Binding an acidic patch on an Alteromonas DUF4844 protein

A surface crowded with aspartate and glutamate holds water tightly, and a binder must make up for whatever water it displaces. That is the problem posed by this site on a DUF4844 domain-containing protein from Alteromonas. All structures here are modeled and all outcomes computed, so read each binding effect as a prediction.

Target sequence: MEYSPLLEVQDQILVITQSTLSELKSFKDSELFAELPGSVPNEKQLLTKLLDSILDTIINGLLQNPSKLWVMETFLPVLEIMQMQDTEAKEHFGDHLEIIMDILNIESSDGFLSYYL

Starting 73-residue minibinder: RRLTPEEIEAIGRLPLPDILRLAEAALRRLPPEERRAELFRIARIVGRVYARRNGVSRFEERYEIKRELEASQ

Here is the predicted structure of the unmutated complex.
């Protein structure tokens, strides 16, 4: 039997309002990773692309999938990429995922994020 | 009125009881409708700083700090 850290996630029905979706869209439209230097760094471009992909998926699917487990599943392919990045990149990406969790009122990933970041 | 990220980072370098006391004081200075968002922001930054110092998971530490601050409200 292969272990997956998704097995540890306690699913939870999310309460999604118009404010929830508006906050996600506003976050997506902000300057993501503003704390990183912008003009040439491959790192900022990569992190922005990955986070933007997550945000697009969530914004488009959250009403039909108001589930903590579904949200963690959308993080998974990107987290596998982030696992190969350096410590500083992981910290910045983790900061941004925590903002998403706060918008969605997800208090804990039950160890899921810690496994990859 | 809101703490700067640098001020929150400085708070995160303190022992946990002082972190909670200062964060609570900062939240009380805000209008009630602004407190939840600021609580989350403080927990994210403090959690990162405290976890780095102590070699623990920042995500679990953020959760614990949020829980303690919410209980004090």
């Amino acid at each position: 039997m292969e272990y997956s850290p998704l097995l540890e996630v306690q699913d939870q029905i999310l309460v999604i309002t118009q404010s929830t979706l508006s906050e996600l869209k506003s976050f997506k439209d902000s300057e993501l990773f503003a704390e990183l230097p912008g003009s040439v760094p491959n790192e900022k471009q990569l992190l922005t692309k990955l986070l933007d992909s997550i945000l697009d998926t969530i914004i488009n699917g959250l009403l039909q999938n108001p589930s903590k487990l579904w949200v963690m599943e959308t993080f998974l392919p990107v987290l596998e990429i982030m696992q190969m990045q350096d410590t500083e990149a992981k910290e910045h990406f983790g900061d941004h995922l925590e903002i998403i969790m706060d918008i969605l009122n997800i208090e804990s990933s039950d160890g899921f994020l810690s496994y990859y970041l | 009125r809101r703490l700067t990220p640098e001020e929150i980072e400085a708070i995160g370098r303190l022992p946990l009881p002082d972190i909670l006391r200062l964060a609570e004081a900062a939240l009380r200075r805000l209008p009630p409708e602004e407190r939840r968002a600021e609580l989350f922001r403080i927990a994210r930054i403090v959690g990162r700083v405290y976890a780095r110092r102590n070699g623990v998971s920042r995500f679990e530490e953020r959760y614990e700090i949020k829980r303690e601050l919410e209980a004090s409200q």

Each mutant is made from, and compared with, the reference, meaning the best design so far. Numbered residues belong to the binder unless marked as the target's. The starting design has no reliable pose, so its contacts are unknown.

Problem. Would R58K and F59L, both in helix 4, be predicted to help or hurt the interaction with the target?

Solution. Hurt. The mutant's placement is also uncertain, so no contact explains the loss. The reference stays.

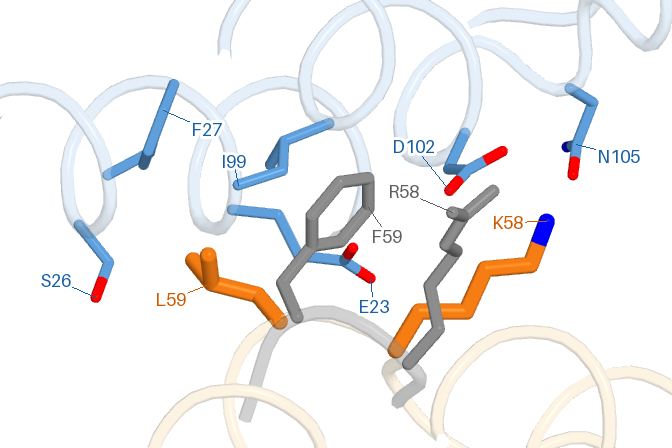
R58K and F59L near target Phe27, Ile99 and Asp102, with the old binder laid onto the new pose (old side chains gray, new orange, target residues blue). In every panel, a dashed line is a polar contact in that particular model; the text goes by what most predictions agree on, which may be fewer bonds.

Problem. If R36E, F40N and R44K were made in helix 3, would you expect a stronger or weaker binder?

Solution. Weaker, by prediction, and still without a dependable pose. Replacing arginine with glutamate may be unwelcome near an acidic surface.

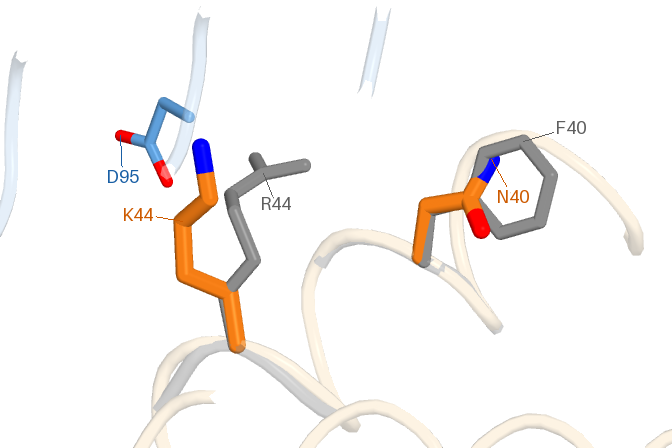
F40N and R44K with target Asp95, the old binder laid onto the new pose.

Problem. Do R44T and R52I, in helix 3, make this a weaker binder in the model?

Solution. Yes, predicted binding weakens. The pose remains unresolved, though losing positive charge is a plausible cause.

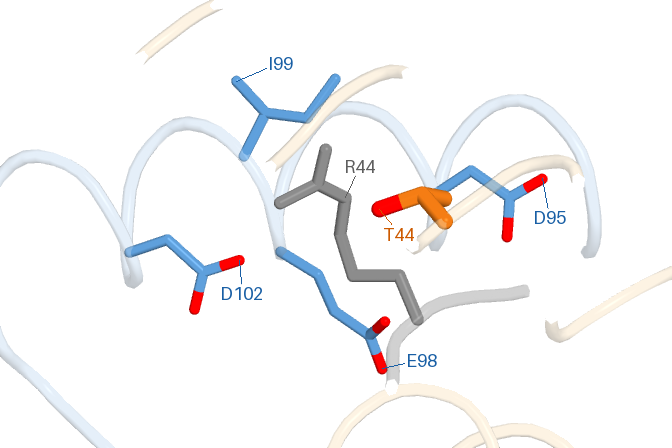
R44T with target Asp95, Glu98, Ile99 and Asp102.

Problem. Would R52L in helix 3 and R58Y in helix 4 help or hurt predicted binding?

Solution. Hurt. Arginines again give way to uncharged residues, but without a trustworthy pose that explanation is tentative.

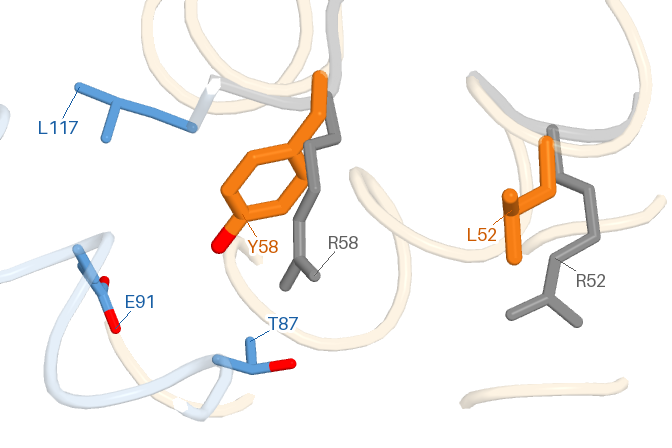
R52L and R58Y with target Thr87, Glu91 and Leu117, the old binder laid onto the new pose.

Problem. With R58S and Y63H in helix 4, is the modeled binder stronger or weaker?

Solution. Weaker. No clear binding mode emerges, and the cause is unknown.

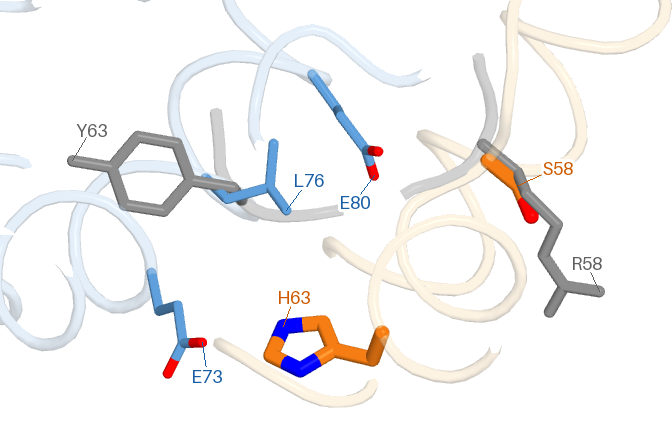
R58S and Y63H with target Glu73, Leu76 and Glu80, the old binder laid onto the new pose.

Problem. Are F40Y and R48E in helix 3, with K66P in helix 4, expected to weaken binding?

Solution. Yes, the prediction is weaker and the placement still doubtful. The added acid may repel the target, and proline may disrupt the helix.

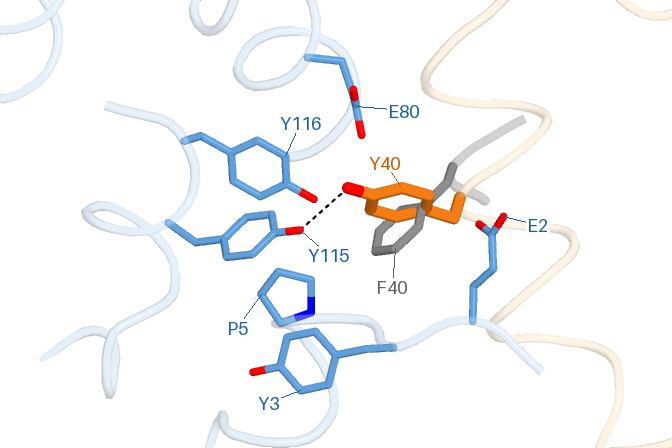
F40Y near target Tyr3, Tyr115 and Tyr116, the old binder laid onto the new pose.

Problem. Would Y63G and K66R, in helix 4, help or hurt the computed interaction?

Solution. Help, greatly. A defined pose appears, and this mutant becomes the reference. Gly63 just grazes target Glu107, while Arg66 rests against that glutamate and hydrogen-bonds to target Asn105. Removing the tyrosine ring probably lets the helix approach the target's loop, though either swap could be responsible.

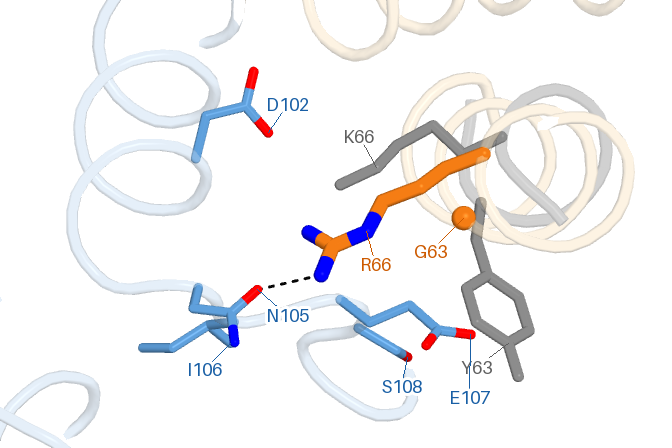
Y63G and K66R beside the target loop from Asn105 to Ser108.

Problem. The next swaps are R58K and F59D. Arg58 forms salt bridges with target Asp95 and Glu98 and hydrogen-bonds to the backbone of target Glu91. Phe59 lies against target Gly94, Glu98, Leu113, Ser114 and Leu117. Would you expect a stronger or weaker binder?

Solution. Far weaker in the model, which no longer finds a reliable pose. Aspartate is a poor match for a leucine-lined patch, and lysine probably cannot reproduce arginine's spread of hydrogen bonds.

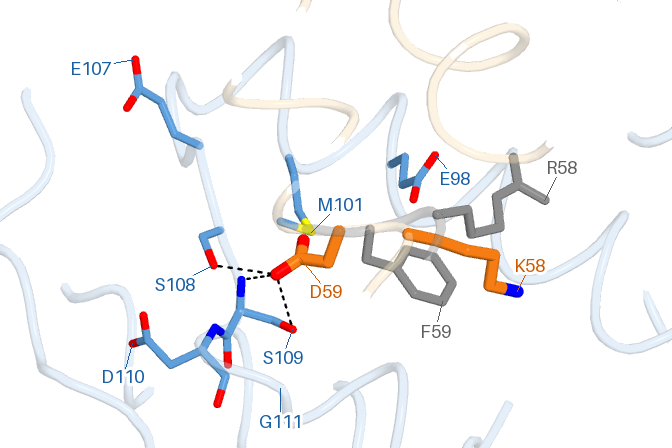
R58K and F59D with target Glu98, Met101 and Glu107 through Gly111.

Problem. Consider F40K and G63S. Phe40 leans on target Asp102, and Gly63 only skims target Glu107. Is the mutant a weaker predicted binder?

Solution. No, it is predicted to be stronger, and both swaps are kept. Lys40 stays against target Asp102 and hydrogen-bonds to its backbone and to target Asn105. Ser63 hydrogen-bonds to the backbone of target Glu107, and Arg66 gains a salt bridge to target Asp102, although Glu60 and Arg62 give up some contact. An amine likely suits this polar spot better than a ring.

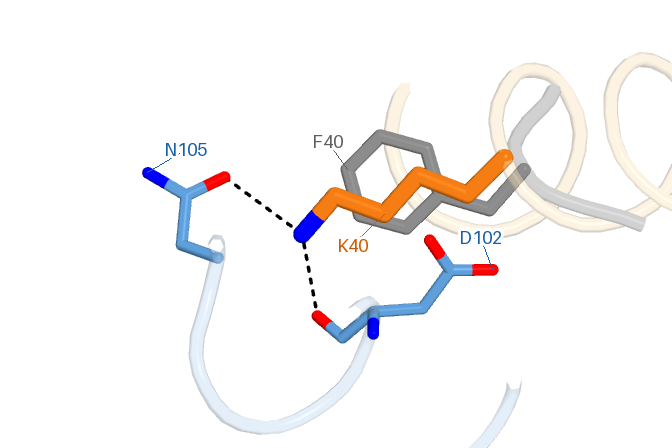
F40K with target Asp102 and Asn105.

Problem. Take R48L, F59L and R66S. Arg48 pairs with target Asp95, Phe59 covers the target's leucine patch, and Arg66 contacts target Asp102, Asn105 and Glu107. Do the swaps help or hurt predicted binding?

Solution. Hurt, badly, and the pose becomes uncertain. Giving up salt bridges while shrinking the main hydrophobic contact probably removes too much support.

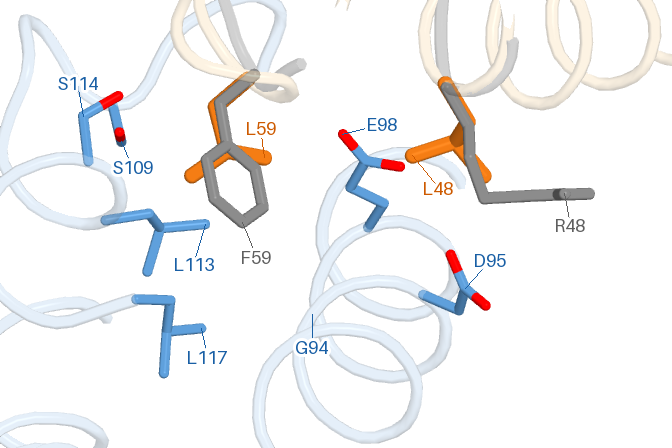
R48L and F59L near target Asp95, Leu113 and Leu117, the mutant laid onto the reference pose.

Problem. R48N and F59L alter the same bridge to target Asp95 and the same leucine-facing ring, leaving Arg66 in place. Is the modeled binder stronger or weaker?

Solution. Much weaker, with no settled pose. Arg66 cannot rescue it, which suggests that Arg48, Phe59 or both are important.

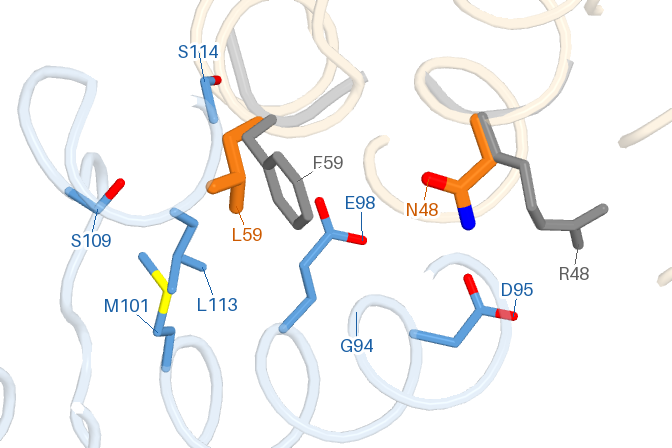
R48N and F59L near target Asp95, Glu98 and Leu113, the mutant laid onto the reference pose.

Problem. Now consider E60A and R62Y. Glu60 hydrogen-bonds to the backbone of target Gly111. Arg62 lies along target Glu98, pairs with target Asp102 and bonds to the backbone of target Ile106 and Glu107. Does predicted binding weaken?

Solution. Yes, sharply, and the pose is no longer dependable. Tyrosine presumably cannot serve both a carboxylate and the loop backbone as arginine does, and alanine's side chain cannot hydrogen-bond.

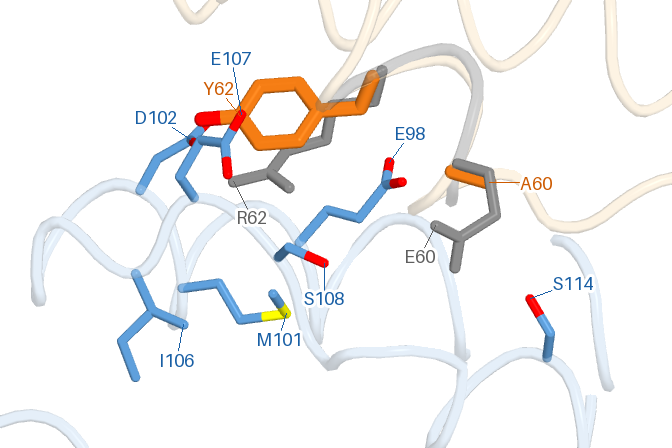
E60A and R62Y near target Glu98, Asp102, Ile106 and Glu107, the mutant laid onto the reference pose.

Problem. Would E34D, S57D and E70R help or hurt the modeled interaction? Ser57, in a loop, hydrogen-bonds to target Ser114, while Glu34 and Glu70 make no lasting contact.

Solution. Help, and all are carried forward. Asp34 stays out of contact, Asp57 keeps the bond to target Ser114, and Arg70 forms a salt bridge with target Glu107. That charge reversal is the likeliest contributor, though it is not tested alone.

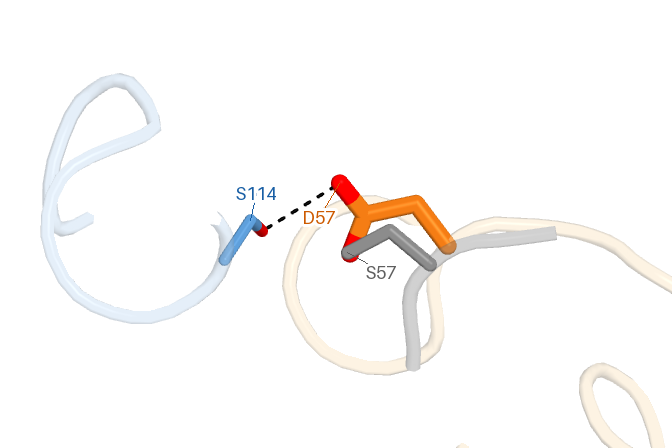
S57D with target Ser114.

Problem. The swaps are S63L and R67A. Ser63 hydrogen-bonds to the backbone of target Glu107, and Arg67 pairs with its carboxylate. Would you expect stronger or weaker binding?

Solution. Far weaker, as computed. Leu63 presses against target Glu107 and Ser108, Ala67 loses touch, and the hold of Lys40 and Arg44 on target Asp102 loosens. Leucine may wedge the partners apart, compounding the lost salt bridge.

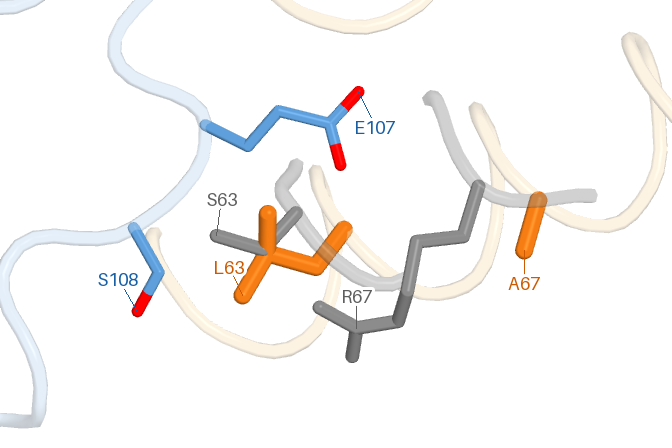
S63L and R67A with target Glu107 and Ser108.

Problem. Do R52Q and R66S make a weaker predicted binder? Arg52 pairs with target Glu91, and Arg66 reaches target Asp102, Asn105 and Glu107.

Solution. Yes, the prediction is weaker, though the pose survives. Gln52 makes no steady contact, and Ser66 reaches only target Glu107, with a hydrogen bond. Neutral polar groups appear to be poor substitutes for these salt bridges.

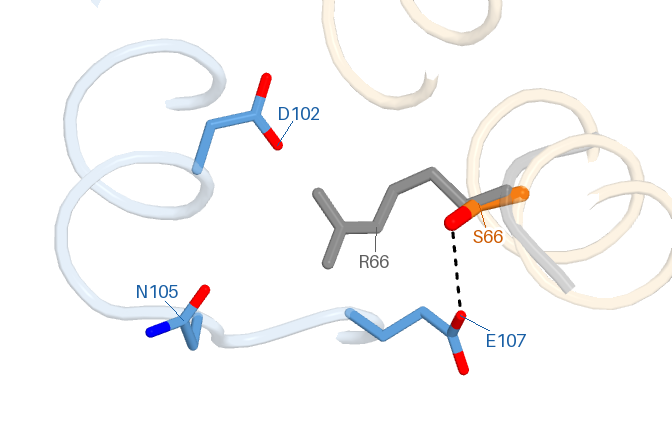
R66S with target Asp102, Asn105 and Glu107.

Problem. Would D57W and E60W help or hurt predicted binding? Asp57 hydrogen-bonds to target Ser114, and Glu60 brushes target Ser108.

Solution. Hurt, severely, leaving no reliable pose. The large indole rings probably crowd an edge lined with small polar residues.

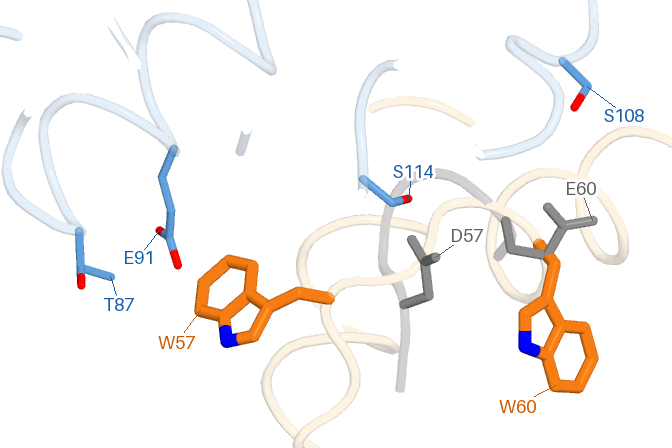
D57W and E60W near target Glu91, Ser108 and Ser114, the mutant laid onto the reference pose.

Problem. A37R and E64K replace residues with no persistent target contact. Is the computed binder stronger or weaker?

Solution. Neither; it is comparable, and the reference stays. Arg37 gains a salt bridge to target Glu23, while Lys64 touches nothing consistently. An exposed ion pair outside the main site may be worth little.

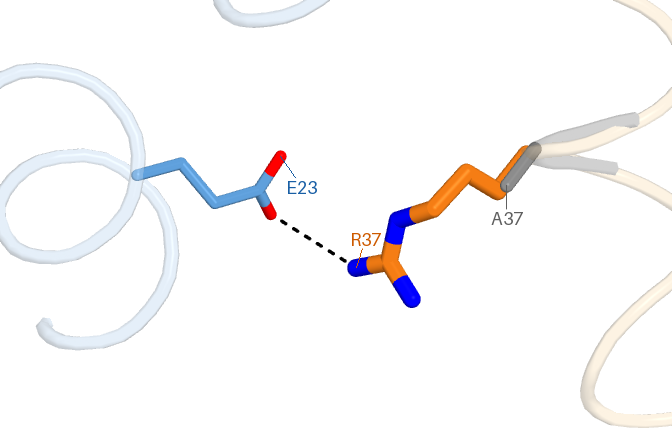
A37R with target Glu23.

Problem. Are G12A and S63G expected to weaken binding? Gly12, in helix 1, makes no steady contact, while Ser63 rests on target Glu107 and bonds to its backbone.

Solution. No, predicted binding is stronger, and this mutant becomes the reference. Gly63 gives up the hydrogen bond, but Glu60 now lies against target Ser108 and hydrogen-bonds to target Ser109. Glycine may let the helix settle closer, and Ala12, still out of contact, may steady helix 1.

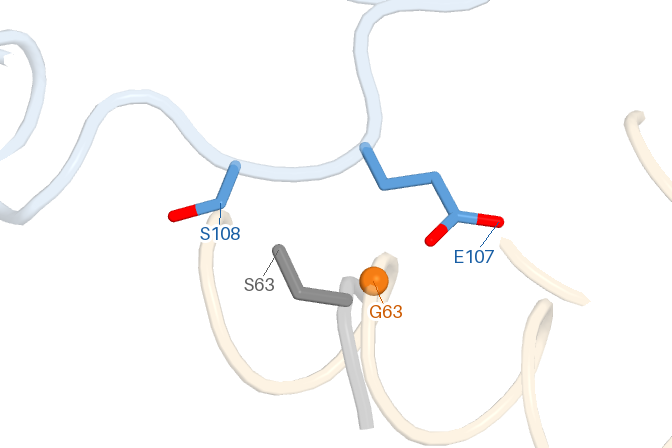
S63G with target Glu107 and Ser108.

Problem. Consider K40R, F59W and R67A. Lys40 bonds to target Asp102 and Asn105, Phe59 sits on target Leu113 and Leu117, and Arg67 pairs with target Glu107. Would the swaps help or hurt the modeled interaction?

Solution. Hurt, by a wide margin. Arg40 forms a salt bridge with target Asp102, Trp59 extends to target Glu91, and Ala67 merely touches target Glu107. The pose shifts, giving Arg58 and Arg62 new acid partners while Arg44 and Arg48 lose contacts. The larger ring may displace the binder, but the swaps' effects cannot be separated.

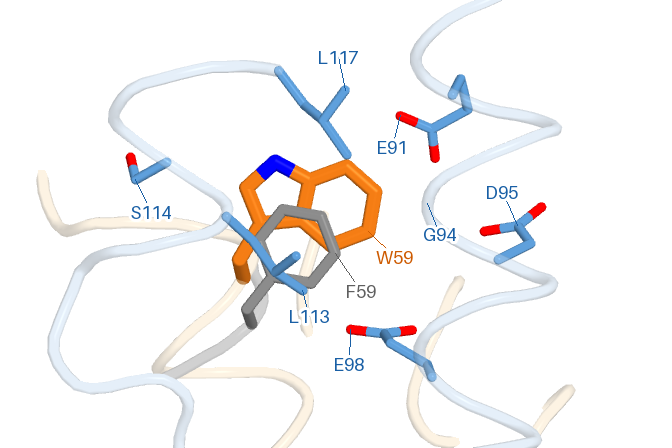
F59W with target Glu91, Gly94, Glu98, Leu113 and Leu117.

The best design overall is the reference that emerges from G12A and S63G. Relative to the start, it carries G12A, E34D, F40K, S57D, Y63G, K66R and E70R. Its predicted binding is far better, and its interface is modeled with confidence.

Final sequence: RRLTPEEIEAIARLPLPDILRLAEAALRRLPPEDRRAELKRIARIVGRVYARRNGVDRFEERGEIRRELRASQ

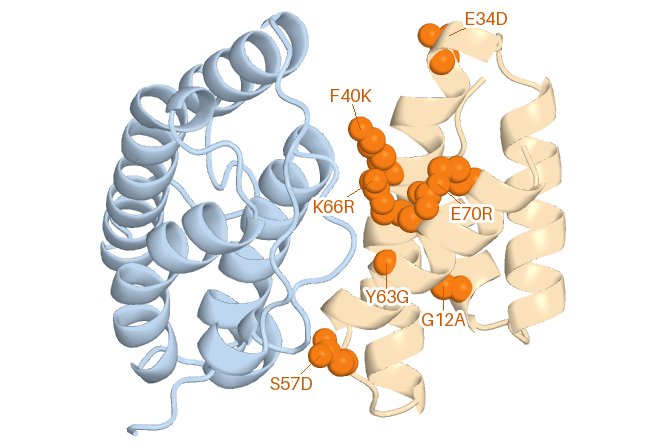
The whole final complex, target pale blue and binder pale orange, with side chains that differ from the start as orange spheres.

For this target, the predictions favor long, positively charged side chains aimed at particular acids. On helix 3, Arg52, Arg48 and Arg44 meet target Glu91, Asp95 and Asp102 respectively, while Arg36 and Lys40 hydrogen-bond to target Asn105. On helix 4, Arg58 pairs with target Asp95 and Glu98, Arg62 and Arg66 with target Asp102, and Arg66, Arg67 and Arg70 with target Glu107.

Among these charges, the models favor phenylalanine at 59, against target Leu113 and Leu117, and a very small residue at 63, glycine or serine, where the target's loop passes close. Polar Asp57 and Glu60 supply hydrogen bonds to the target's serines and loop backbone.

The predictions argue against neutralizing the interface arginines, replacing Phe59 with leucine, aspartate or tryptophan, and adding bulk at 57, 60 or 63. Extra positive charge outside the site shows no clear benefit. Because every mutant combines swaps, the preference at any one position remains an inference.